Substitutions in a nanobody against an HD domain-containing protein

The target was an HD domain-containing protein from Actinomycetota, possibly one domain of a longer chain. All structures and binding effects here are model predictions, and experiments might show otherwise.

Target sequence: MGVHVGDLLRTIEEWGEVGDRRSELRLLALVHDSLKFQVSNRLPKAGRNDHAVRARLFAEDYTDDERLLSTIEQHDRPYQIWRRLRRAGRPDERAFARMLESVPDLSLFLRFVELDGSTAGKNPEPVDWFRGELRRRRPV

Starting nanobody: DVQLQESGGGLVQAGGSLRLSCAASGSDLDNLLSGWWRQAPGKEREFVARIDVLGVITLADSVKGRFTISIDSAENTLALQMNRLKPEDTAVYYCFAYESRNYWGQGTQVTVSS

Computed backbone of the complex, before any changes:
Amino acid sequence: MGVHVGDLLRTIEEWGEVGDRRSELRLLALVHDSLKFQVSNRLPKAGRNDHAVRARLFAEDYTDDERLLSTIEQHDRPYQIWRRLRRAGRPDERAFARMLESVPDLSLFLRFVELDGSTAGKNPEPVDWFRGELRRRRPV
Amino acid sequence: DVQLQESGGGLVQAGGSLRLSCAASGSDLDNLLSGWWRQAPGKEREFVARIDVLGVITLADSVKGRFTISIDSAENTLALQMNRLKPEDTAVYYCFAYESRNYWGQGTQVTVSS
Repeated sequence: MGVHVGDLLRTIEEWGEVGDRRSELRLLALVHDSLKFQVSNRLPKAGRNDHAVRARLFAEDYTDDERLLSTIEQHDRPYQIWRRLRRAGRPDERAFARMLESVPDLSLFLRFVELDGSTAGKNPEPVDWFRGELRRRRPV
Repeated sequence: DVQLQESGGGLVQAGGSLRLSCAASGSDLDNLLSGWWRQAPGKEREFVARIDVLGVITLADSVKGRFTISIDSAENTLALQMNRLKPEDTAVYYCFAYESRNYWGQGTQVTVSS
């Protein structure tokens, strides 16, 4: 278990997460850390059989909960969309919409993205942007 | 920086109601994760309620059906309506908000007499 996951687990406790949400975030942190060292022998190494598919397939060894699986699969997507926005000067609205459609528990998803983005040395702008976009898109 | 100030605590008889308020400055509560924690003498601080930026409310099991959390956007205040109070609800109640880090109020005492 790497030093990074220890930081995430400590942050969850510092945030005061409780109950099911605490358990869900702790599982996500552990799976996320294990993914960094996983050899992809269970995934074909072709084309779009890529990090997202491999991450989800790995996580399926630990949970059947689609909320958790979709969170692992999609957790880098906010950063990727933010980077394209910075490069292109305009938001990729279709990519953002597809990401939201892929995540059944948006509150959990946001919390994990915030957790993953909280580690020392990370640029806070992608997470701050994502949070703002979710707030702006919230039904009245 | 977000600043939080609780009010509305006091002494109330078991079965009664009390409404706590938390005034926020420095940021709009509508853009924050915010909520309430409490700490009874000799016990660890425990979660009571929160509302996230999506409007999703989470309540501790011990207060479900009795407590309601809400935001007044015009006044930028977070409220906790506490009904059917029990002696076990006696604690210092803390307002919190999250924006990259946690911000805490100073707390307000709630005492429920039997």

Residues are numbered sequentially along each chain, without an antibody numbering scheme. The starting design sat across a mostly helical face of the target. In CDR1, binder D30 formed a salt bridge with target R135. In CDR2, binder R50 paired with target E17, while V53 and L54 lay against the helices carrying target S107 and R131. CDR3 reached target E14 and W15, and framework residues W37 and F47 rested on the loop just beyond them.

The first candidate combined N31Y and L54D. Binder N31 had only grazed target R131 and R135, whereas L54 had packed against L106, S107 and L134. The pair was expected to hurt binding badly. No reliable pose emerged. Placing a charged aspartate against target leucines was a plausible cause, although the two substitutions were not separated.

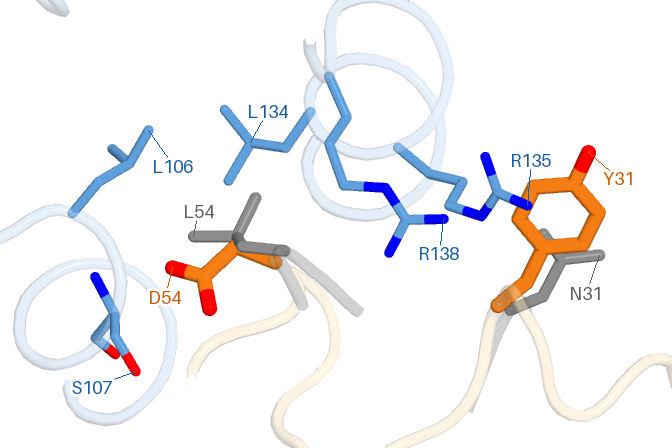
L54D and N31Y laid onto the earlier pose near target L106, S107, L134 and R135, with old side chains gray, new ones orange and target residues blue. Throughout, dashed lines are the polar contacts of just the one model drawn; a bond that most other predictions lack is treated as absent in the text.

N31F, also made from the starting design, replaced that same loosely placed asparagine. This was expected to help, and it became the working design. The phenylalanine packed on target G132 and R135, and binder V56 gained contact with S107. Glycine leaves an open spot on a helix and arginine has a long nonpolar stem, which probably suited a hydrophobic neighbor.

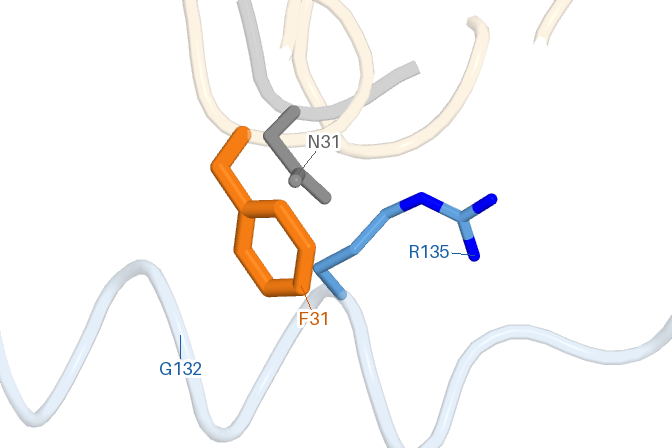
N31F beside target G132 and R135.

Next came Y98F and E99R in CDR3. Binder Y98 had rested on target W15, and E99 had no steady partner. Together they were expected to help greatly, and both were carried forward. F98 touched T11 as well as W15, while R99 formed a salt bridge with D128 despite the nearby positive R131. Elsewhere, binder F31 and W37 gained hydrogen bonds and L33 met target W15, while D30, F47 and D52 lost contacts. Reversing the charge near D128 may have mattered, but neither substitution could be credited alone.

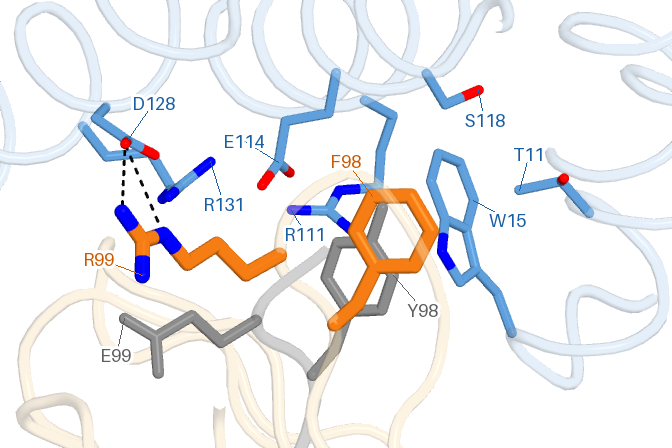
Y98F and E99R with target T11, W15, D128 and R131.

D52I changed a CDR2 aspartate that now only brushed target S107, L110, R111 and R138. It was expected to hurt considerably and was dropped. The isoleucine packed on R111, but binder R50 now lay close to that same positive residue. The aspartate had perhaps been offsetting the charge of the surrounding arginines.

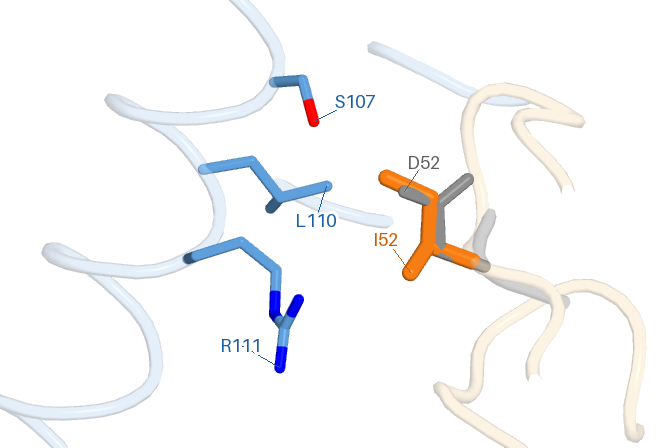
D52I near target S107, L110 and R111.

Another candidate paired L54F with F98P. Binder L54 had nestled among target L106, S107, L110 and L134, and F98 had lain on T11 and W15. The changes were expected to hurt severely, and the complex could not be placed with confidence. Phenylalanine may have crowded the leucine patch, or proline may have distorted CDR3 while removing its aromatic contact.

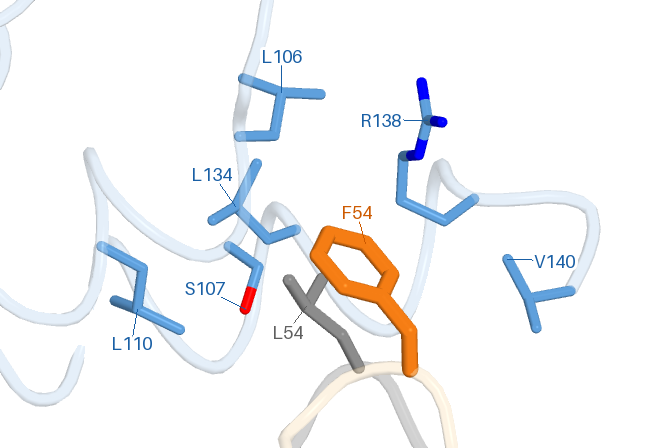
L54F among target L106, S107, L110 and L134.

L54R then altered the same leucine on its own, at the patch formed by target L106, S107, L110 and L134. This too was expected to hurt badly, so L54 stayed. Again there was no dependable pose. A long, charged side chain was probably a poor match for this largely nonpolar site.

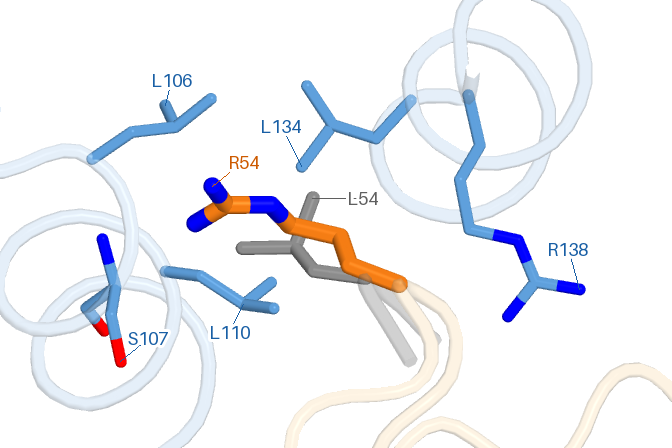
L54R laid onto the earlier pose near target L106, S107, L110 and L134.

R50I and V53Q were tried together. Binder R50 had bridged to target E17 and hydrogen-bonded to the backbone of W15 and G16. V53 had packed on R131 and R135, with a backbone hydrogen bond to R138. The combination was expected to hurt a great deal and was set aside. It yielded no trustworthy pose. Isoleucine could supply none of the arginine's polar bonds, though the longer, polar glutamine may also have been responsible.

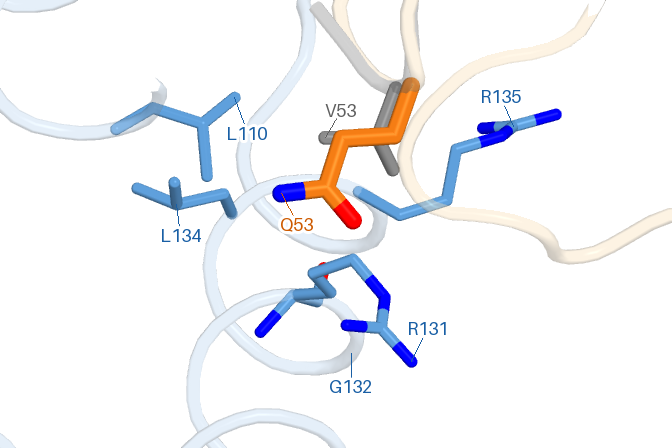
V53Q laid onto the earlier pose near target L110, R131 and R135.

V53P replaced just the valine, with its contacts to target R131, R135 and R138. Little change in binding was expected, and the working design kept V53. Proline packed on L110 and R131 without the hydrogen bond to R138. That bond therefore seemed dispensable, at least with a compact nonpolar residue in place.

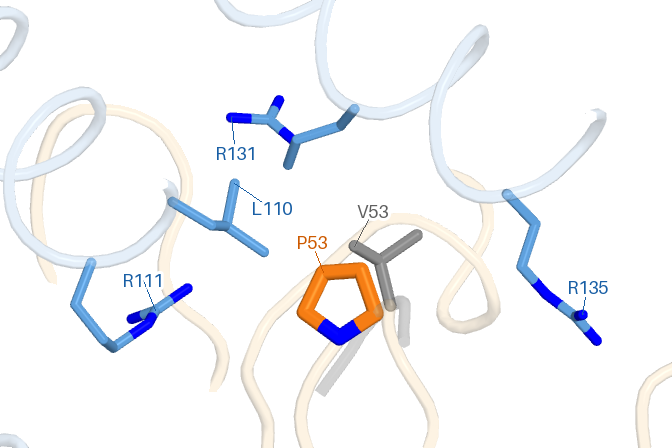
V53P with target L110, R111, R131 and R135.

F31L returned to CDR1, where the phenylalanine had covered target G132 and R135 and made a backbone hydrogen bond to R131. The substitution was expected to help and entered the working design. Leucine retained the hydrogen bond and the packing on R135 but no longer covered G132. These contacts did not explain the gain.

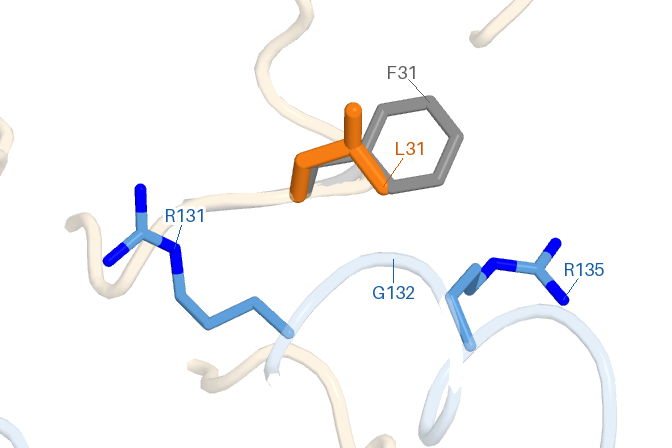
F31L beside target R131, G132 and R135.

L33V shortened a CDR1 side chain that had packed on target W15 and R111. Removing this one carbon was expected to hurt markedly, so L33 remained. Valine only skimmed R111 and E114. Binder R99 gained a backbone hydrogen bond to R131, but L31 and W37 lost their hydrogen bonds and F98 left T11. The leucine's reach apparently helped seat the wider interface.

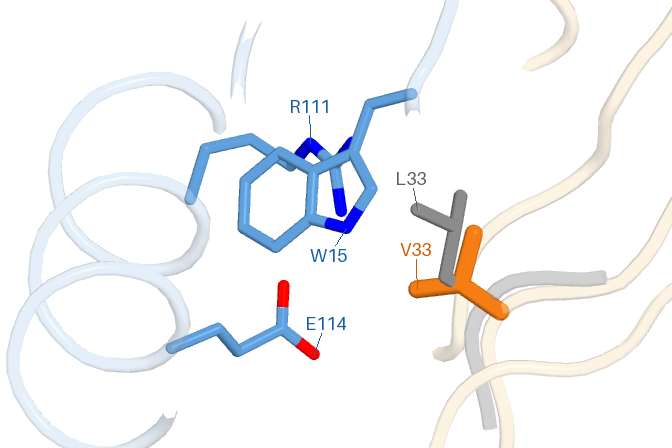
L33V near target W15, R111 and E114.

T58I and N102S followed. Binder T58, in CDR2, had no lasting target contact, and N102, in CDR3, had hydrogen-bonded to target E14. The pair was expected to help, and both joined the working design. S102 kept a bond to E14, I58 also stayed clear of the target, and binder R50 lost its bond to G16. Nothing in the contacts accounted for the improvement or showed which substitution produced it.

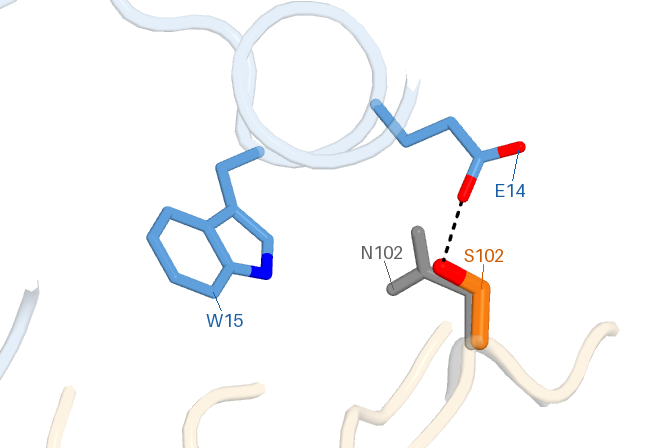
N102S with target E14 and W15.

L31D was combined with F98W. Binder L31 had engaged target R131 and R135, and F98 by now packed on T11, W15 and S118. This candidate was expected to hurt and was not kept. D31 held the backbone bond and formed a salt bridge with R135, while W98 touched the same residues as F98. Binder F96 gained contact with E14, but L33 lost R111. The bridge may have been a poor trade for nonpolar packing, or the larger ring may have shifted the fit.

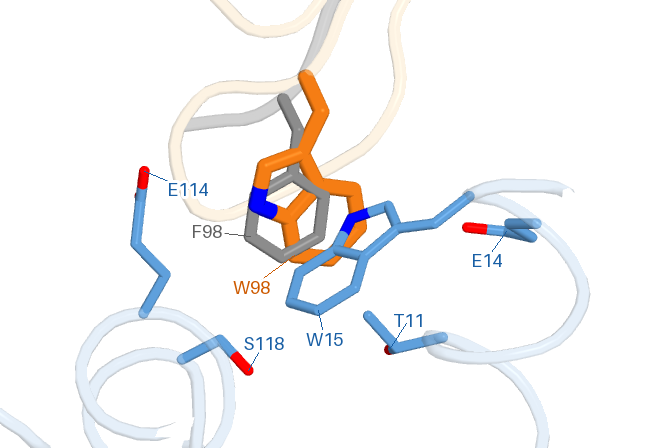
F98W among target T11, E14, W15, E114 and S118.

L31I exchanged the leucine lying against target R131 and R135 for its isomer. It was expected to make little difference, and L31 stayed. Isoleucine reproduced both contacts, and binder D30 formed a salt bridge with R135. The position seemed tolerant of different branching.

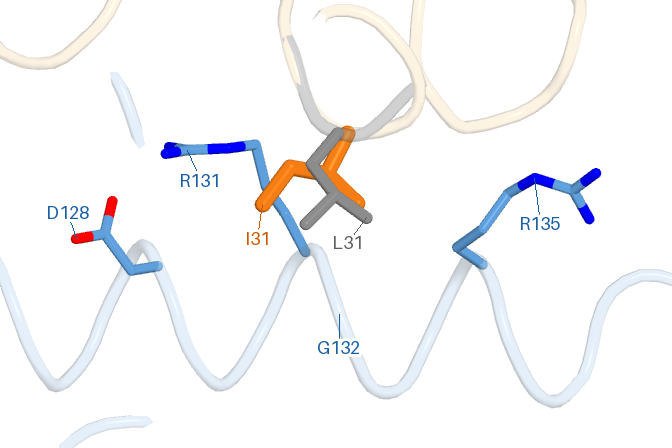
L31I near target D128, R131, G132 and R135.

L31Y put an aromatic ring in place of that leucine, again facing target R131 and R135. Binding was expected to stay about level, leaving the working design unchanged. Tyrosine kept both contacts and added G132, while binder D52 formed a salt bridge with R111. This tolerance suggested that L54D had been the main problem in the first candidate, although the surrounding sequence had since changed.

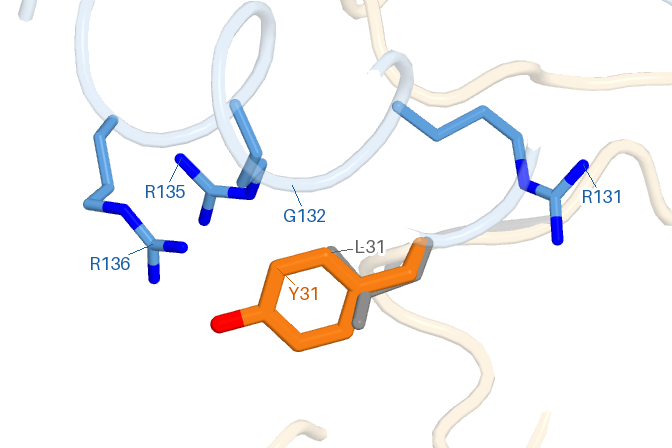
L31Y beside target R131, G132, R135 and R136.

L54I altered the CDR2 leucine set among target L106, S107, L110 and L134. No appreciable effect was expected, and L54 was retained. Isoleucine touched the same residues, and binder V53 gained contact with L110. The patch appeared to accept an aliphatic side chain of the same size.

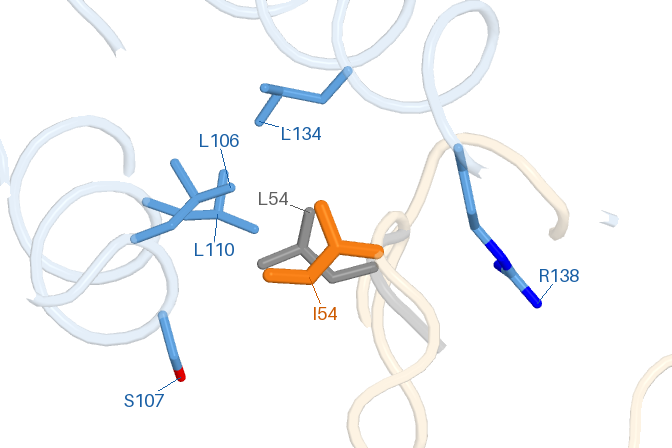
L54I among target L106, S107, L110 and L134.

The best design overall carried N31L, T58I, Y98F, E99R and N102S. It had a confidently modelled interface and was predicted to bind far better than the start.

Final nanobody: DVQLQESGGGLVQAGGSLRLSCAASGSDLDLLLSGWWRQAPGKEREFVARIDVLGVIILADSVKGRFTISIDSAENTLALQMNRLKPEDTAVYYCFAFRSRSYWGQGTQVTVSS

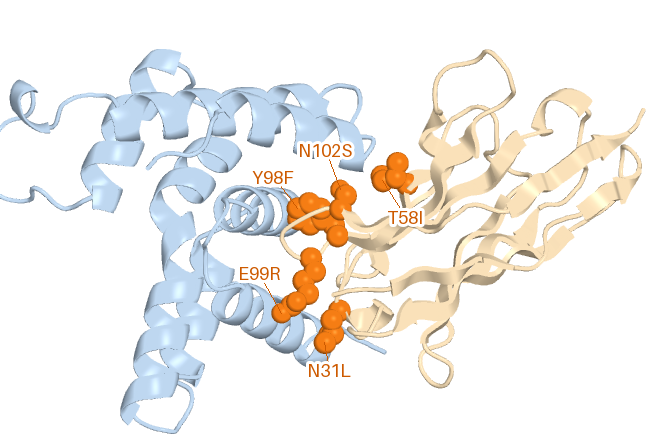
The final complex, with the target pale blue, the binder pale orange and side chains that differ from the start as orange spheres.

Against this target, the predictions favored leucine or isoleucine at binder position 54 for the patch around target L106, L110 and L134, and leucine at 33 to reach W15 and R111. Binder position 31 did best with leucine, isoleucine or tyrosine against target R135, and 53 accepted valine or proline beside R131. Binder F98 on target W15, R99 opposite D128 and S102 bonded to E14 belonged to favorable pairs whose members were never tested singly. The predictions also supported keeping binder D52 near target R111 and, less certainly, R50 paired with E17. They weighed against a charge at binder position 54, shortening L33 and making position 52 nonpolar. L54F, F98P, R50I, V53Q, L31D and F98W appeared only in unfavorable pairs, so each remained suspect without being individually ruled out.